User: The target is a CRM domain-containing protein from Gammaproteobacteria.

Target sequence: MTLTVVQKKALRQKAHTLKPVILLGQHGLTPAVQLEIERALLTHELVKIKIPGEDREERQAIVEAICQEREAELVQLIGKTLTIYRKKEEKEKPRAKIKRAVKPVSRSFKKPTIRKKPMRRGAPRRR

Starting nanobody binder, numbered sequentially along the chain: DVQLVESGGGLVQPGGSLRLSCAASESISNIYMLAWYRQGPGEQRELVAVILSGGTAGYADSVKGRFTISRDNAKNMVYLLMSNLRPEDTAVYYCNRDRNSPWGQGTQVTVSS

All structures and binding effects discussed here are computed predictions, not experimental measurements.

The first mutant combines p.Asn30Asp in CDR1 with p.Gly58Tyr in CDR2. Binder Asn30 only grazes target Glu45 and Lys88, as Gly58 does target Val6 and Ala10. Does this pair reduce binding?

Advisor: Yes, it greatly reduces predicted binding, and the mutant has no reliable placement on the target. A negative charge near target Glu45 or a large ring against the helix could be responsible, but the two effects cannot be separated. The starting design remains the parent sequence.

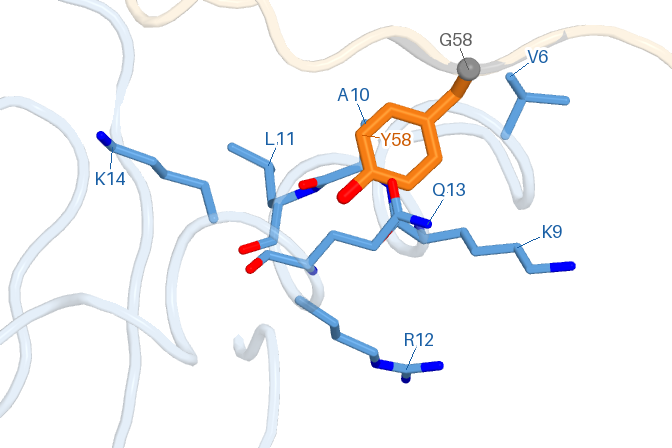
Binder p.Gly58Tyr is overlaid on the parent's pose, with the old residue gray, the new one orange, and target residues including Val6 and Ala10 blue. Throughout, dashed lines are the polar contacts of just the one model drawn; only those that persist from model to model count as bonds in the text.

User: Would p.Asn30Arg alone, at that same marginal contact with target Glu45 and Lys88, bind less well than the parent sequence?

Advisor: Yes, it is predicted to bind less well. Arg30 finds no lasting partner on the target. Since asparagine has so little contact to lose, the contacts do not explain the decline. The parent stays.

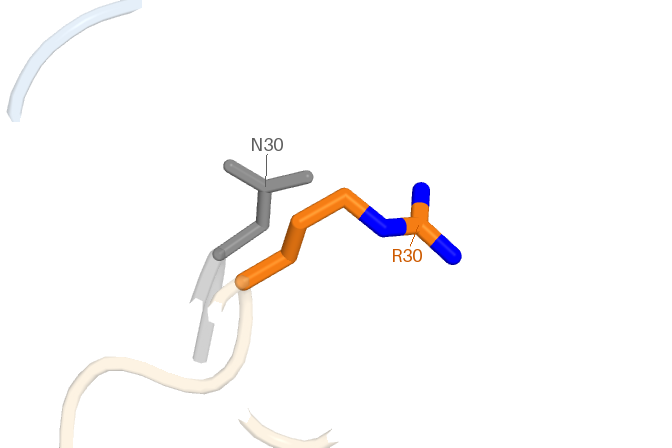
Binder p.Asn30Arg is shown with no target residue near enough to draw.

User: In CDR1, binder Tyr32 rests against target Leu11, Glu45, Leu46 and Tyr85. Does p.Tyr32Gln make the binder less effective?

Advisor: No, it is predicted to be more effective, and this mutant becomes the parent sequence. Gln32 gives up target Leu11 but keeps the other neighbors, hydrogen bonds to Lys14, and uses its backbone to bond to Glu45. Elsewhere, binder Asn30, Tyr37 and Ser53 gain hydrogen bonds to target Lys88, Gln7 and Lys14, respectively, while binder Val50 loses target Val6 and binder Arg97 loses its salt bridge to Glu90. A flexible amide probably suits this partly charged patch better than a ring.

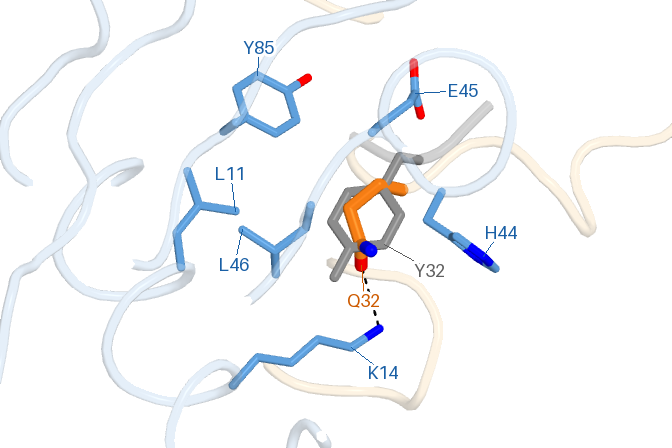
Binder p.Tyr32Gln is shown among target Leu11, Lys14, His44, Glu45, Leu46 and Tyr85.

User: Binder Thr56 in CDR2 lies against Ala10 and Gln13 of the target helix. Is p.Thr56Phe an improvement or a regression?

Advisor: Neither; its predicted binding is on par with the parent's. Phe56 keeps target Gln13 and exchanges Ala10 for Lys14, apparently an even trade. Threonine is retained.

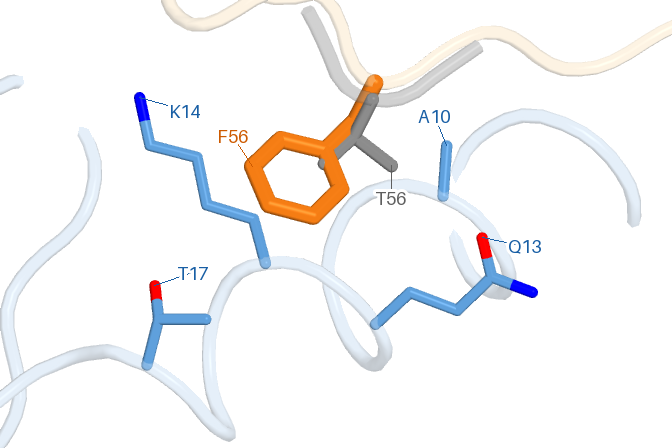
Binder p.Thr56Phe is shown beside target Ala10, Gln13, Lys14 and Thr17.

User: Binder Gly58 and Tyr59 in CDR2 both just brush target Val6. Do p.Gly58Asn and p.Tyr59Phe together reduce binding?

Advisor: No, they increase predicted binding, and both enter the parent sequence. Asn58 hydrogen bonds to the backbone of target Val6 and sits against Val6 and Lys9. Binder Val50 also regains Val6, while Phe59 still hardly reaches it. The contacts suggest that a small polar side chain helps secure the helix, although neither replacement is tested alone.

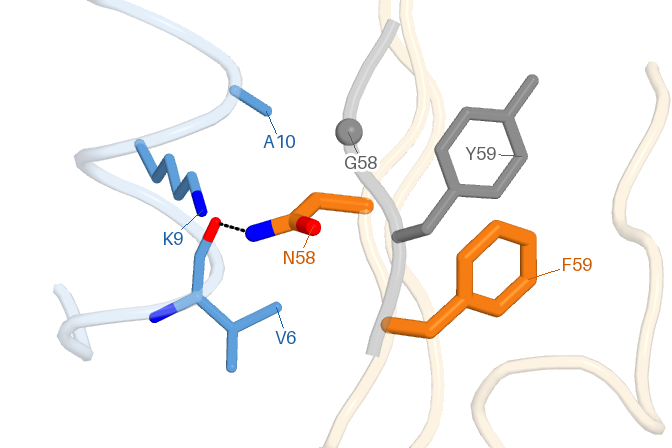
Binder p.Gly58Asn and p.Tyr59Phe are shown near target Val6, Lys9 and Ala10.

User: In this new parent, binder Thr56 still touches target Ala10 and Gln13. Would the p.Thr56Phe mutant bind less well here?

Advisor: No, it is expected to bind about as well. The ring now meets target Gln13, Lys14 and Thr17, but reaching further along these polar residues seems to add little. The parent keeps Thr56.

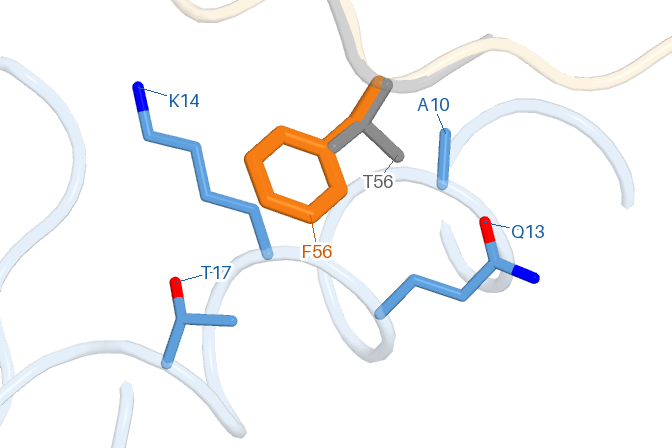
Binder p.Thr56Phe is shown in the updated parent with target Ala10, Gln13, Lys14 and Thr17.

User: In CDR3, binder Arg97 lies along target Lys87 and hydrogen bonds to the backbone of Lys88. Does p.Arg97Trp render the binder less effective?

Advisor: Yes, less effective according to the predictions. Trp97 holds no stable contact, and binder Ser101 loses its hydrogen bond to target Lys87. Binder Thr56 gains contact with target Lys14, and binder Asp98 bonds to Tyr85, apparently without making up the loss. The rigid ring probably cannot reproduce arginine's reach to this loop, so Arg97 stays.

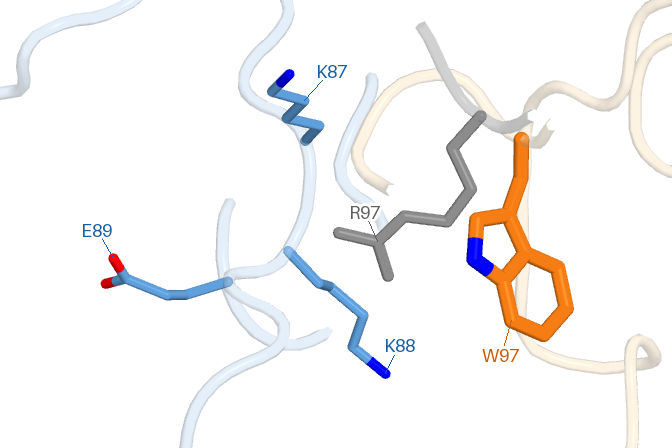
Binder p.Arg97Trp is shown by target Lys87, Lys88 and Glu89.

User: Binder Asn58 bonds to the backbone of target Val6 and touches Lys9, while binder Asp98 in CDR3 forms a salt bridge with Lys87. Is p.Asn58Phe with p.Asp98Ser an improvement or a regression?

Advisor: A regression in computed binding. The binder adopts a different pose, with Phe58 against target Ala61 and Glu64, and Ser98 bonding to target Asp55 and touching Glu57. Removing polar anchors from both the helix and the loop may undermine the original pose, though each replacement's share is unknown. Neither is kept.

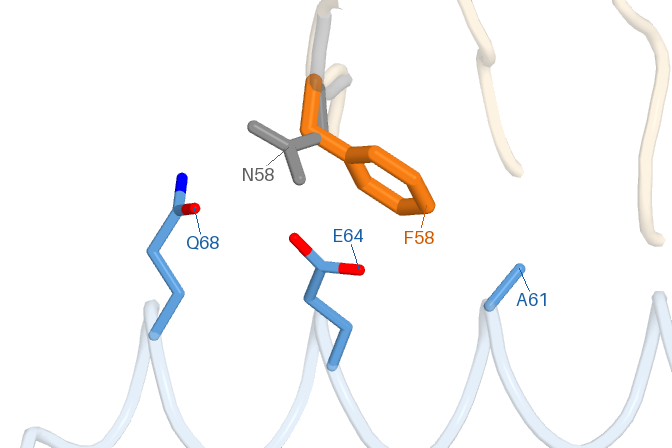
Binder p.Asn58Phe is shown near target Ala61, Glu64 and Gln68, with the parent overlaid on the new pose.

User: Binder Ser53 in CDR2 hydrogen bonds to target Lys14 through both backbone and side chain. Does p.Ser53Asn reduce binding?

Advisor: No, it increases modelled binding, and Asn53 joins the parent sequence. Only the backbone bond to target Lys14 persists, so the serine hydroxyl seems dispensable. These contacts do not account for the gain.

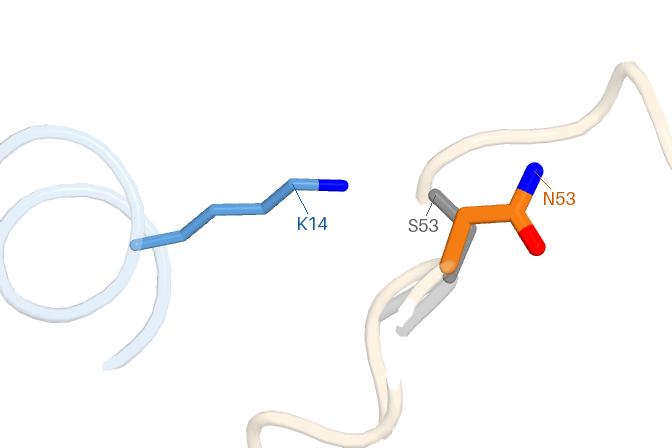
Binder p.Ser53Asn is shown next to target Lys14.

User: Binder Phe59 skims target Val6, and binder Asp98 now touches Met1 as well as pairing with Lys87. Would a mutant carrying p.Phe59Trp and p.Asp98Glu bind less well than the parent sequence?

Advisor: Yes, far less well in the prediction. Trp59 remains peripheral. Glu98 hydrogen bonds to target Tyr85 and rests against Tyr85 and Lys87, but the salt bridge and the Met1 contact disappear. The longer acid may misplace its charge, though the tryptophan could also contribute. Both are discarded.

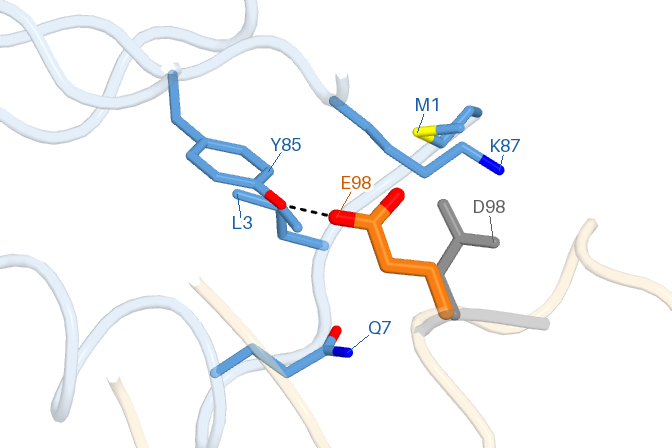
Binder p.Asp98Glu is shown with target Met1, Leu3, Gln7, Tyr85 and Lys87.

User: Binder Leu52 in CDR2 nestles among target Ala10, Leu11 and Lys14. Does p.Leu52Phe make the binder less effective?

Advisor: Yes, it is predicted to be much less effective, and no dependable pose emerges. Phenylalanine is also hydrophobic, so the likely difficulty is shape: a broad, flat ring may not fit where branched leucine does. Leu52 stays.

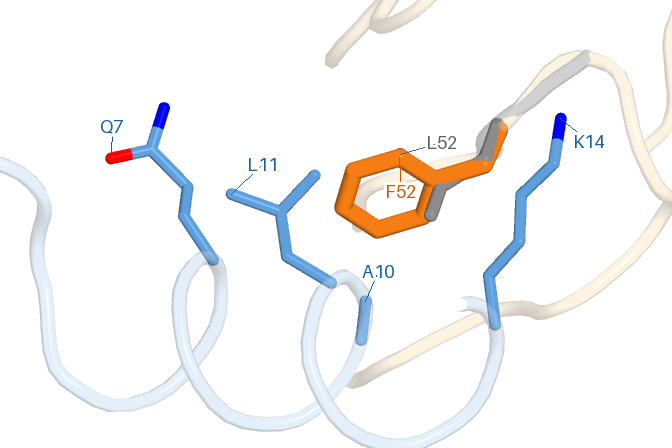
Binder p.Leu52Phe is overlaid on the parent's pose beside target Gln7, Ala10, Leu11 and Lys14.

User: In the current parent, binder Arg97 forms salt bridges with target Glu45 and Glu90, alongside its contacts with Lys87 and the Lys88 backbone. Is p.Arg97Lys an improvement or a regression?

Advisor: A large predicted regression. Lys97 retains only the salt bridge to target Glu90. Positive charge alone seems insufficient: arginine's broad guanidinium group can engage several partners at once, which neither lysine nor tryptophan does here. The parent is unchanged.

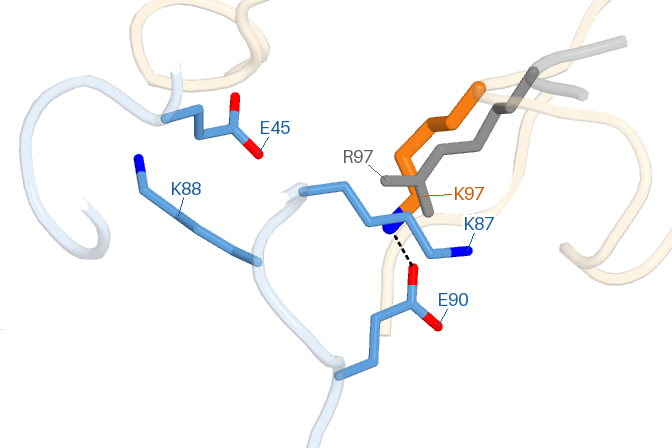
Binder p.Arg97Lys is shown among target Glu45, Lys87, Lys88 and Glu90.

User: Binder Val50 in CDR2 presses against target Val6 and Gln7. Does p.Val50Ser reduce binding?

Advisor: Yes, predicted binding falls sharply. The binder shifts to another pose, where Ser50 scarcely reaches target Ala61. A small hydroxyl side chain probably cannot supply the nonpolar surface that seats the binder on the helix. Valine is retained.

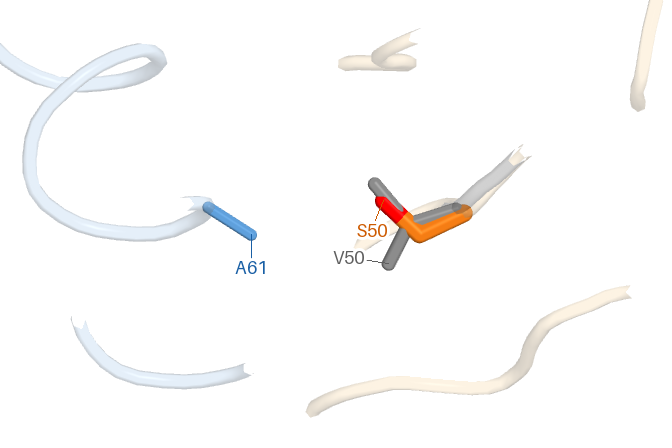
Binder p.Val50Ser is shown near target Ala61, with the parent overlaid on the new pose.

User: Returning to binder Leu52, against target Ala10, Leu11 and Lys14, would the p.Leu52Glu mutant bind less well than the parent sequence?

Advisor: Yes, it is expected to bind far less well, and its placement is uncertain. Although target Lys14 offers a positive charge, burying a carboxylate beside Ala10 and Leu11 is probably costly. Together with the phenylalanine result, this suggests that both shape and hydrophobicity matter. Leucine remains.

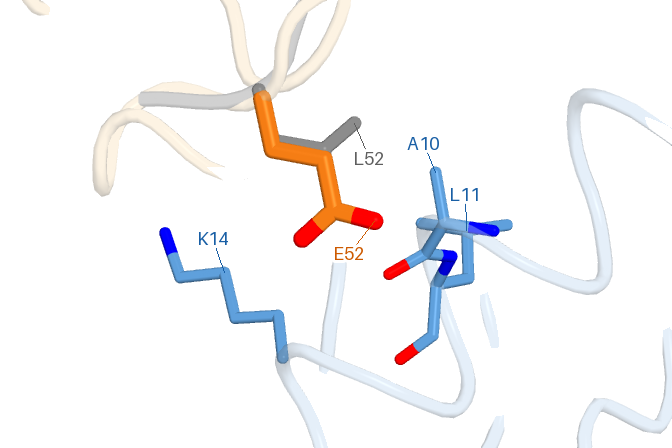
Binder p.Leu52Glu is overlaid on the parent's pose beside target Ala10, Leu11 and Lys14.

User: Binder Gln32 now hydrogen bonds to target Lys14, Glu45 and the His44 backbone, and touches Leu46 and Tyr85. Does p.Gln32Ile render the binder less effective?

Advisor: Yes, far less effective as modelled. Ile32 keeps only its backbone bond and packing with target Glu45. Binder Asn30 loses its bond to target Lys88, although binder Tyr37 gains one to Gln7. Isoleucine, like the original tyrosine, lacks the amide that appears to tie this patch together. Gln32 stays.

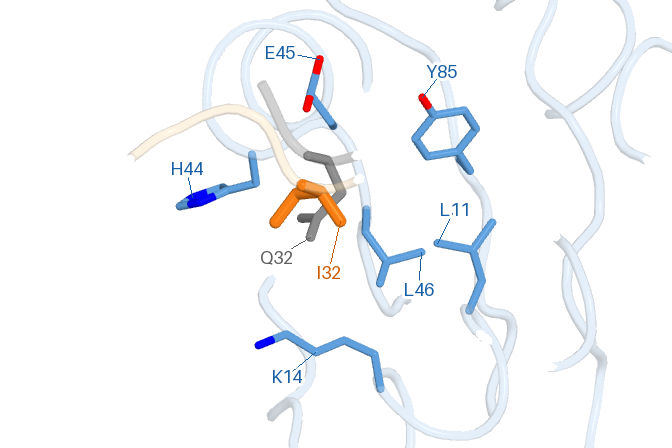
Binder p.Gln32Ile is shown among target Leu11, Lys14, His44, Glu45, Leu46 and Tyr85.

User: Binder Ser101 in CDR3 hydrogen bonds to target Lys87. Is p.Ser101Arg an improvement or a regression?

Advisor: A regression in predicted binding. Arg101 forms a salt bridge with target Glu90, but loses the hydrogen bond and brings a positive charge close to Lys87. Those costs probably outweigh the new pairing, and serine is kept.

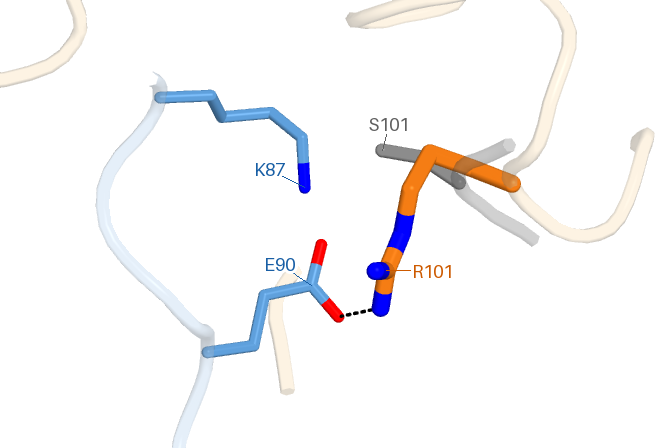
Binder p.Ser101Arg is shown with target Lys87 and Glu90.

User: Which design comes out best overall?

Advisor: The one carrying p.Tyr32Gln, p.Ser53Asn, p.Gly58Asn and p.Tyr59Phe. It is predicted to bind far better than the starting design, with moderate confidence in the modelled interface.

Its sequence: DVQLVESGGGLVQPGGSLRLSCAASESISNIQMLAWYRQGPGEQRELVAVILNGGTANFADSVKGRFTISRDNAKNMVYLLMSNLRPEDTAVYYCNRDRNSPWGQGTQVTVSS

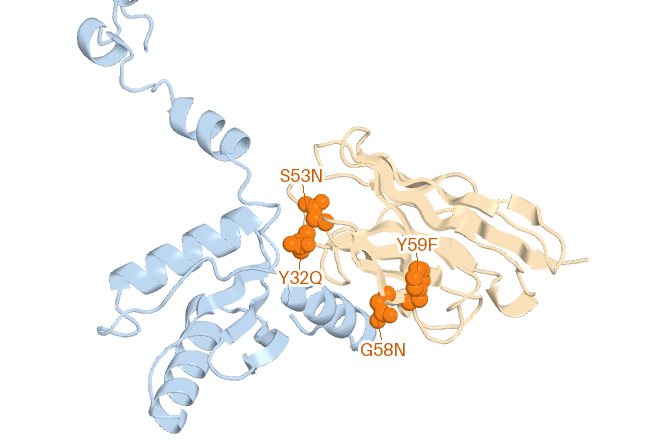
The final complex is shown with the target pale blue, the binder pale orange, and side chains that differ from the start as orange spheres.

User: What does this target want from a binder?

Advisor: Along the target helix from Val6 to Lys14, the predictions favor a fitted nonpolar surface, built from binder Val50 and Leu52 together with Met33 and Leu47, whose replacement is untested. Around it they favor amides: binder Gln32 linking target Lys14 to the His44 and Glu45 region, Asn53 beside Lys14, and Asn58 at the Val6 backbone, the last supported only in combination with Phe59. Binder position 56 accepts threonine or phenylalanine.

At the target loop from Lys87 to Glu90, they favor precisely placed polar groups: binder Arg97 for target Glu45, Glu90 and the Lys88 backbone, and binder Asp98 and Ser101 for Lys87, although Asp98 is never replaced alone.

The predictions argue against serine at binder position 50, a ring or acid at 52, isoleucine at 32, and arginine at 30 or 101. They also disfavor giving up Arg97, even for a lysine of the same charge.